# Substitutions in a nanobody directed at VapD

The target was the endoribonuclease VapD from Nostocales.

Target sequence: MYAISFDMDIESLKQSYGDPYNNAYGEIKKVLSSHGFTRQQGSVYFGNESVNAVTCVLAVQDLSRRLPWFPVSVRDIRMLRIEENNDLLPAVQANLPNP

Starting nanobody, numbered sequentially rather than by an antibody scheme: QVQLQESGGGLVQAGGSLRLSCAASGGTSGIIAMAWFRQAPGKAREFAAGIDFYYDSTDYEDSVKGRFTISRDNAKNTMYLQMNSLKPEDTAVYYCAALVLGKDSSGVYHLLFIYWGKGTQVTVSS

The two are predicted to dock like this:
């Protein structure tokens, strides 16, 4: 499974996109969703079973093409290959073992 | 550093077939995926077919699905596009692309680059 993780430079986003700059994240979501990504938490998006390395590059190029403010405002963007995605909530809710 | 050379383009009648080849040379060890793009006259360059080297998974644009088949020969660093049941709408310049991991200054492979071929013309007459 592939994921995309990104980090925006807020000052650049305020200057290039404007206010409220949070609306920019909604536009990113729409573009990434059209490429088979679903937002997990913050700026982390998981690709569906059809997503691969080619899809990831096409999606970020589409962000740059459709959203002129994106290239000047993105600080970091990563493609992550994930072998397993395990839910840790049961461990969070478990009692700690006695020493 | 990766160089891509397309071949196999040409003129064909509607309903015909062509097989495109893309030979990769130079620093090919970092290639993680390859793809075919096409650009019809007066249109933007668009994705046609791709192959991910890690999963060996293939992707196709909807209009070519079932007619085009992407494949590769790892021993020759060559990717192929078998194009069957060609239509006049498939007329375009076909470009090979490679996604390549490169080194940073510390020798770590984590930079992702795109390299492009020069293109090969495919013309489908009615």
């Amino acid at each position: 499974m592939y994921a995309i993780s990104f980090d925006m430079d807020i000052e650049s986003l305020k200057q290039s996109y404007g206010d409220p700059y949070n609306n920019a994240y909604g536009e990113i979501k729409k573009v990434l969703s059209s490429h088979g990504f679903t937002r997990q938490q913050g700026s982390v998006y998981f690709g569906n079973e059809s997503v691969n390395a080619v899809t990831c590059v096409l999606a970020v190029q589409d962000l740059s093409r459709r959203l002129p403010w994106f290239p000047v405002s993105v600080r970091d963007i990563r493609m992550l290959r994930i072998e397993e995605n395990n839910d840790l909530l049961p461990a969070v809710q478990a009692n700690l073992p006695n020493p | 550093q990766v160089q891509l050379q397309e071949s196999g383009g040409g003129l064909v009648q509607a309903g015909g077939s062509l097989r495109l080849s893309c030979a990769a040379s130079g620093g090919t060890s970092g290639i993680i995926a390859m793809a075919w793009f096409r650009q019809a006259p007066g249109k933007a360059r668009e994705f046609a077919a791709g192959i991910d080297f890690y999963y060996d998974s293939t992707d196709y644009e909807d209009s070519v699905k079932g007619r085009f088949t992407i494949s590769r020969d790892n021993a020759k660093n060559t990717m192929y596009l078998q194009m069957n049941s060609l239509k006049p709408e498939d007329t375009a310049v076909y470009y090979c692309a490679a996604l390549v991991l490169g080194k940073d200054s510390s020798g770590v492979y984590h930079l992702l680059f795109i390299y492009w071929g020069k293109g090969t013309q495919v013309t489908v007459s009615s």

All structures and changes in binding described here were predicted, not measured.

## V100A

The first variant shortened V100, a CDR3 residue with no stable contact with the target, to alanine. It came out ahead of the starting design in the prediction and became the current lead. A100 made no stable contact either, but binder L112 now lay against target V57. The benefit may have been indirect, with the smaller side chain letting the loop settle differently.

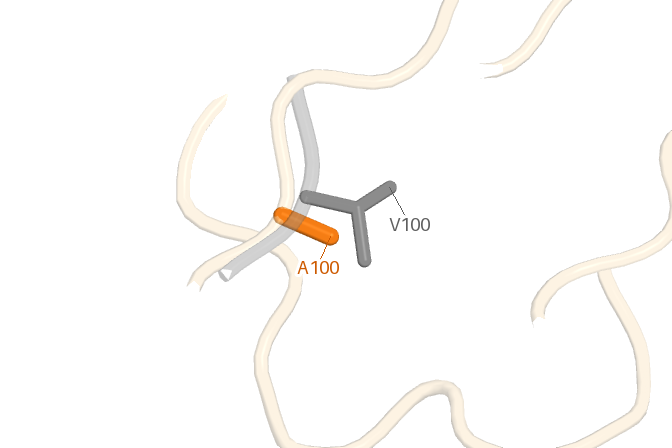
V100A is shown with the old side chain gray and the new one orange; target residues, blue in other close-ups, are too distant to appear. Throughout, dashed lines are the polar contacts of just the one model drawn; the text follows the consensus of the predictions, so the two can differ.

## Y54D

In CDR2, binder Y54 rested against target R81 and hydrogen-bonded to it. Replacing it with aspartate put the variant behind the current lead in the prediction. D54 found no lasting partner, and the nanobody shifted, separating its framework residue F47 from target V54 and L58. Although aspartate can pair with arginine, it was perhaps too short to do so here.

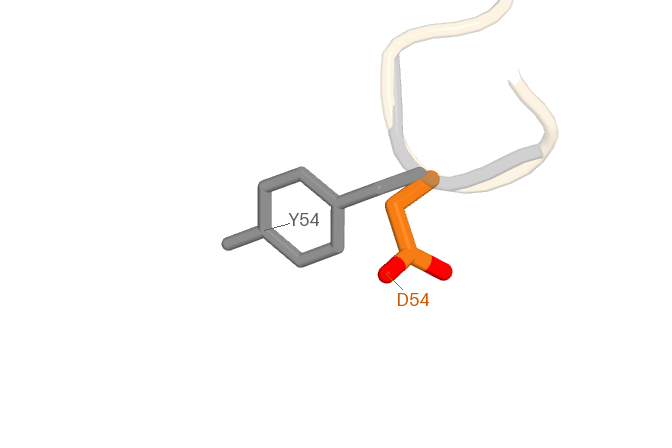
Y54D is shown with the old binder laid onto the new pose and no target residue near enough to draw.

## Y54F

Y54F kept the ring that lay against target R81 and removed only its hydroxyl group. This variant came out far behind in the prediction. It could not be placed on the target with confidence, which suggested that the hydrogen bonding of tyrosine mattered and a ring alone was insufficient.

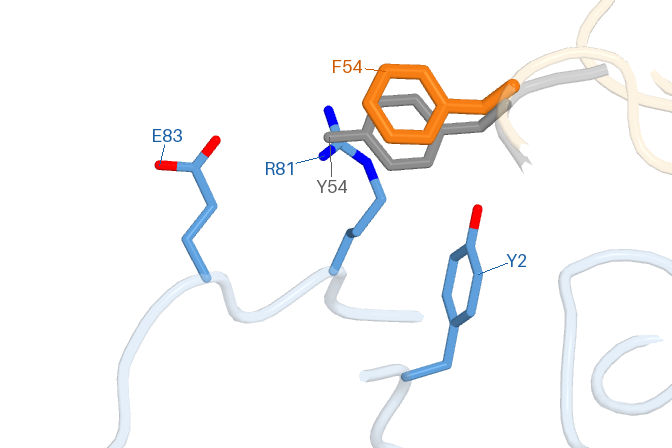
Y54F is laid onto the earlier design's pose, beside target Y2, R81 and E83.

## I51V and Y54F

Here Y54F was paired with I51V, which trimmed a CDR2 residue that only grazed target V54. In the prediction, the pair fell far behind the current lead. Binder V51 just brushed target N52, F54 had no stable contact, and the pose moved so that binder F47 lost target V54 and L58. I51V was not tested alone, but it did not compensate for the missing hydroxyl.

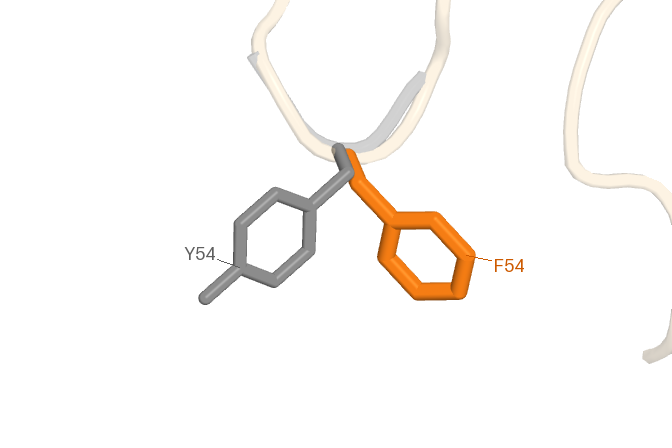
Y54F in the double variant is shown with the old binder laid onto the new pose and no target residue in range.

## D59S

Binder D59, in CDR2, formed a hydrogen bond with N52 in a target loop. With serine in its place, the variant came out about level in the prediction, and the current lead kept D59. S59 preserved the bond, while binder D52 gained packing against target Y2 and binder L112 lost target V57. Hydrogen bonding therefore seemed more important than charge at position 59.

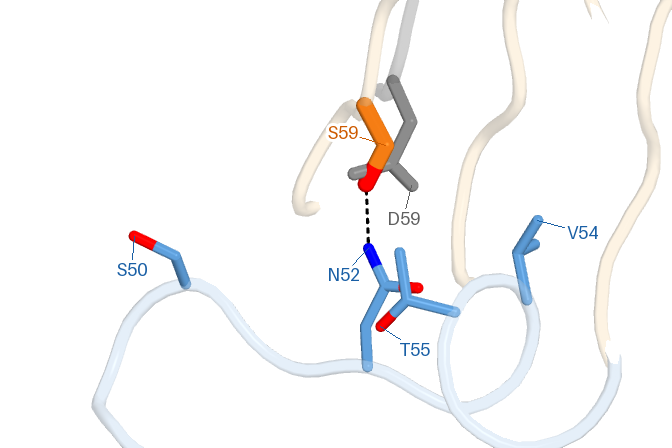
D59S is shown with target S50, N52, V54 and T55.

## Y55S

The CDR2 residue Y55, which lay against target Y2 and hydrogen-bonded to the backbone of target M1, was changed to serine. The prediction placed this variant far behind. S55 bonded to target R81 instead, in a shifted pose that pulled binder F47 off target V54 and L58. In this lead, the tyrosine contacts may have helped to orient the nanobody.

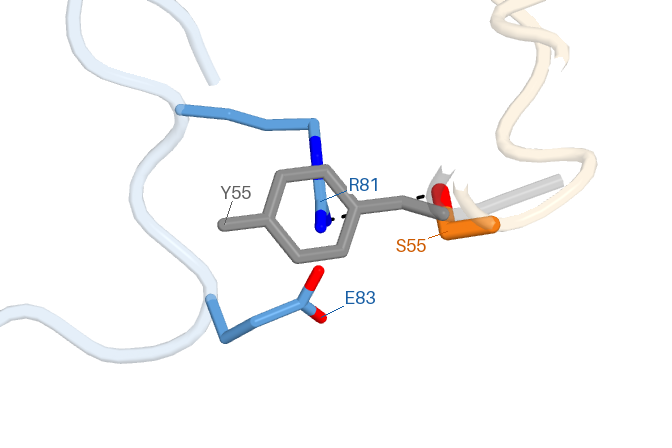
Y55S is shown near target R81 and E83, with the old binder laid onto the new pose.

## L99H

In CDR3, L99 touched V57 on a target helix. A histidine at this position came out far behind in the prediction, and no reliable pose emerged. A likely explanation was that a polar ring pays a cost for leaving water, and a valine surface offers no hydrogen bonds in return.

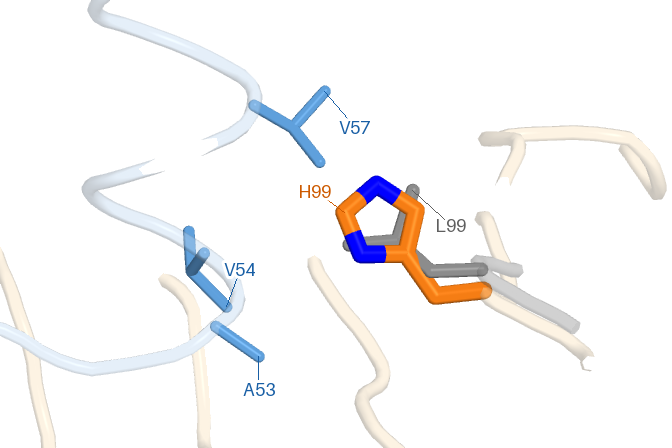
L99H is shown with target A53, V54 and V57.

## Y55G

Y55G removed the side chain of the binder residue that touched target M1 and Y2. The variant finished far behind the current lead in the prediction. G55 made no stable contact, and the nanobody slid, bringing its A35 and F37 onto target V54 in place of F47. As with serine, losing the tyrosine contacts may have unsettled this lead, and glycine could also have loosened the loop.

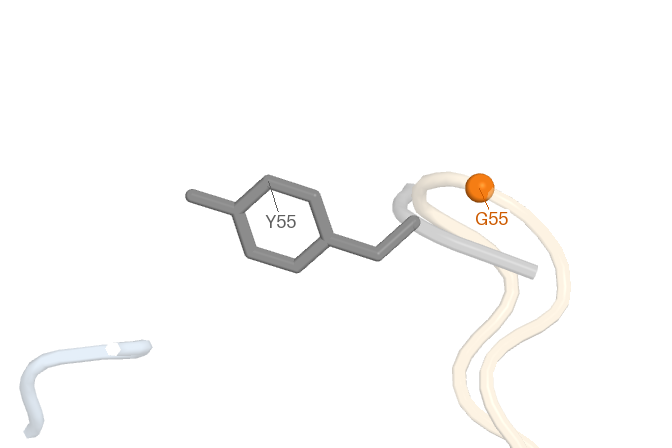
Y55G is shown with the old binder laid onto the new pose and no target residue close enough to appear.

## L99F

Binder L99, resting against target V57, was next exchanged for phenylalanine. This variant came out ahead in the prediction, so L99F joined V100A in the current lead. F99 covered both V54 and V57 of the target, and binder Y54 gained a hydrogen bond to target E83. Taken with the histidine result, this suggested that the helix suited a large nonpolar side chain, rather than simply any ring.

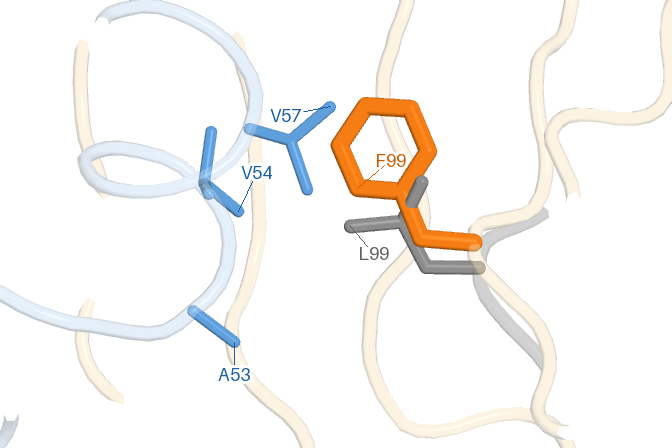
L99F is shown with target A53, V54 and V57.

## G50S

G50 in CDR2 made only glancing contact with target V54. Serine at this position left the variant far behind the current lead in the prediction. The new side chain touched target V54 and hydrogen-bonded to target N52, but binder S57 and D59 both lost their bonds to N52. Despite added packing elsewhere, the serine appeared to disrupt a more favorable polar network.

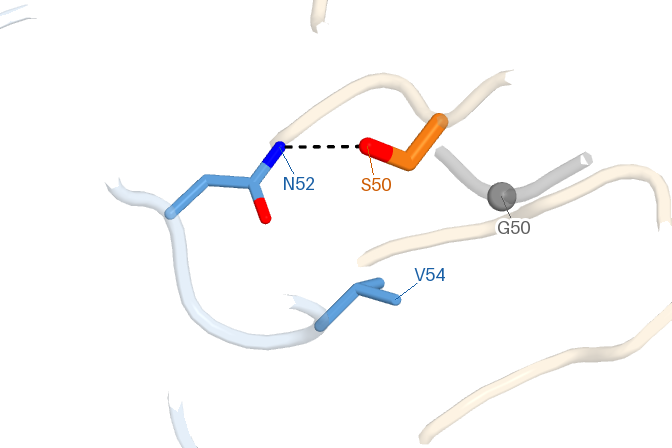
G50S is shown with target N52 and V54.

## D52S

Binder D52, in CDR2, lay against target N52 and hydrogen-bonded to target Y2 and the backbone of target A53. When it became serine, the design came out far behind in the prediction. S52 still touched N52 but made neither bond, and binder Y55 lost its hold on target M1 and Y2. Serine probably lacked the reach and the paired oxygen acceptors of aspartate.

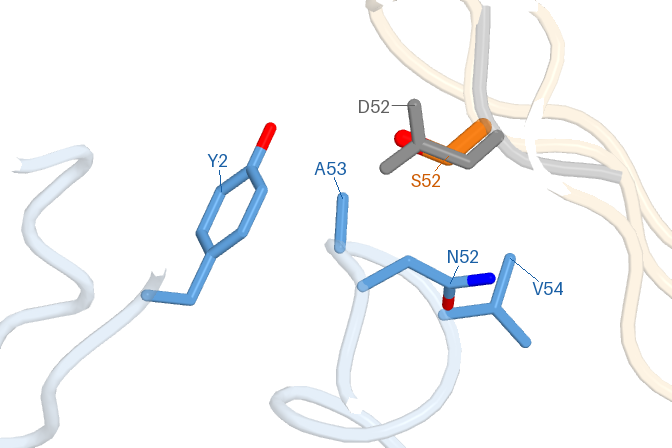
D52S is shown with target Y2, N52, A53 and V54.

## D52T

Threonine was then substituted for the same aspartate, the link between target Y2 and A53. It too fell far behind in the prediction, this time without a trustworthy pose from which to read contacts. Both results were consistent with a need for the carboxylate, which a hydroxyl could not replace.

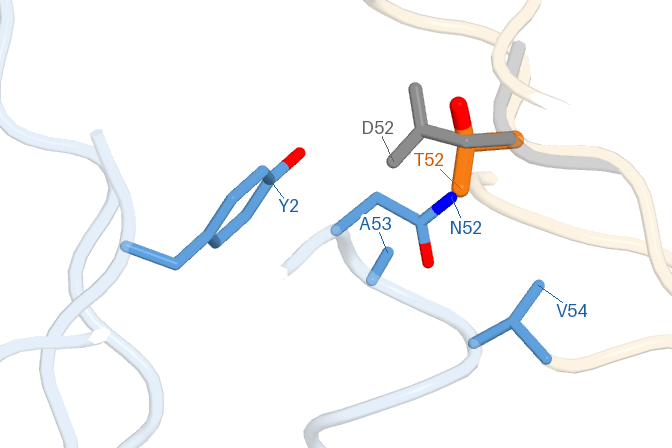
D52T is laid onto the earlier design's pose, beside target Y2, N52, A53 and V54.

## S57T

S57T added a methyl group to a CDR2 residue that hydrogen-bonded to target N52. The prediction put the variant roughly even with the current lead, and the substitution was not carried forward. T57 kept the bond, so the shared hydroxyl probably did the useful work.

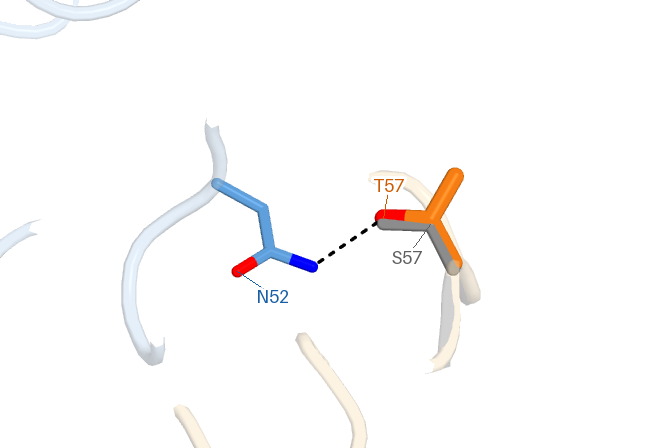
S57T is shown with target N52.

## Y54P

In the current lead, binder Y54 lay against target R81 and hydrogen-bonded to both R81 and E83. Changing it to proline gave a variant that came out far behind in the prediction, with no dependable placement on the target. Proline has neither the aromatic ring nor the hydroxyl, and its constrained backbone may also have distorted CDR2.

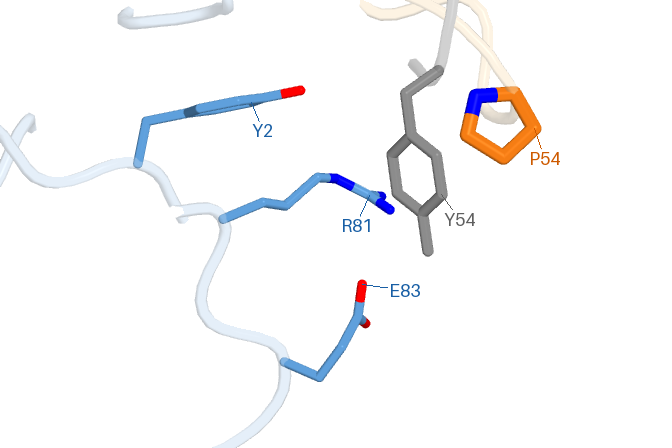
Y54P is shown with target Y2, R81 and E83.

## G50V

Valine replaced binder G50, which had only skimmed target V54. In the prediction, this design ended far behind the current lead. V50 pressed against target N52 and V54, and once again binder S57 and D59 lost their hydrogen bonds to N52. Because polar and nonpolar side chains caused the same loss, lack of room was the likely problem.

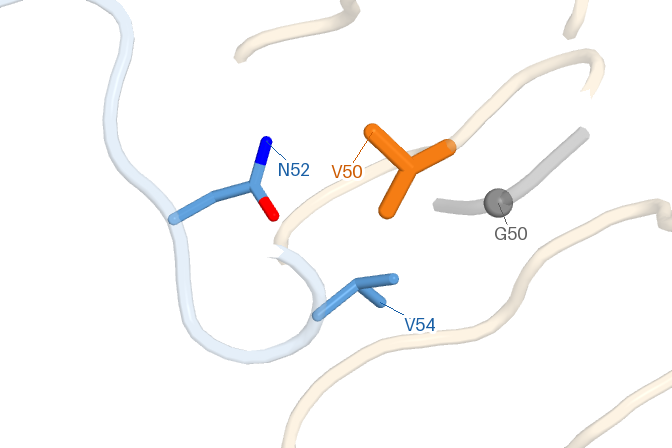
G50V is shown with target N52 and V54.

## Y55D and H110D

This variant placed aspartate at two binder positions: Y55 in CDR2, which contacted target M1 and Y2, and H110 in CDR3, which scarcely reached target R78. It came out ahead in the prediction, and both substitutions entered the current lead. D55 had no stable contact, whereas D110 formed a salt bridge with R78, on a target strand. Binder D52 also gained packing against target A53.

The salt bridge was a plausible source of the gain, but neither substitution was tested alone, so neither could be given the credit. Y55 was evidently dispensable in this setting, despite the serine and glycine results. F99 or the new charge pair may have steadied the pose, or aspartate may have been better tolerated near target R81.

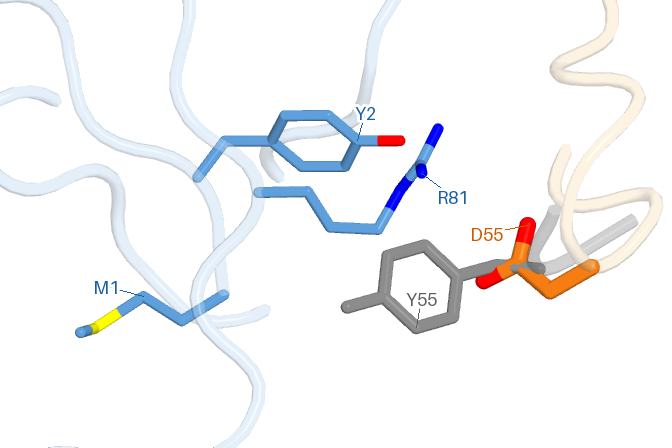
Y55D is shown with target M1, Y2 and R81.

## The final design and what the target favored

The best design carried Y55D, L99F, V100A and H110D. It came out far ahead of the starting nanobody in the prediction, with a confidently modelled interface.

Final sequence: QVQLQESGGGLVQAGGSLRLSCAASGGTSGIIAMAWFRQAPGKAREFAAGIDFYDDSTDYEDSVKGRFTISRDNAKNTMYLQMNSLKPEDTAVYYCAAFALGKDSSGVYDLLFIYWGKGTQVTVSS

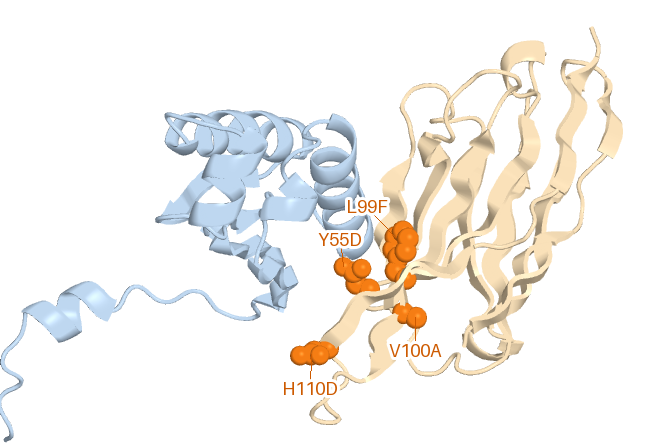
The final complex is shown with the target pale blue, the binder pale orange and the side chains that differ from the start as orange spheres.

The predictions favored nonpolar cover for the target helix bearing V54, V57 and L58. The binder supplied it through framework F37 and F47 and through F99, L112 and I114 of CDR3, with I114 also reaching target Q61. Of these positions only 99 was varied, and there phenylalanine was preferred to leucine, while histidine was strongly disfavored.

Beside this patch, the predictions favored specific polar groups in CDR2: aspartate at 52 for target Y2 and the A53 backbone, tyrosine at 54 for target R81 and E83, and small hydrogen-bonding residues at 57 and 59 for target N52. Alanine was preferred to valine at binder position 100, and an aspartate at 110, facing target R78, was favored in combination with D55.

The changes to avoid, according to the predictions, were adding a side chain at binder G50, replacing D52 or Y54, and cutting Y55 to serine or glycine without other support. New contacts did not make up for moving binder F47 off target V54 and L58 or for breaking the hydrogen bonds around target N52.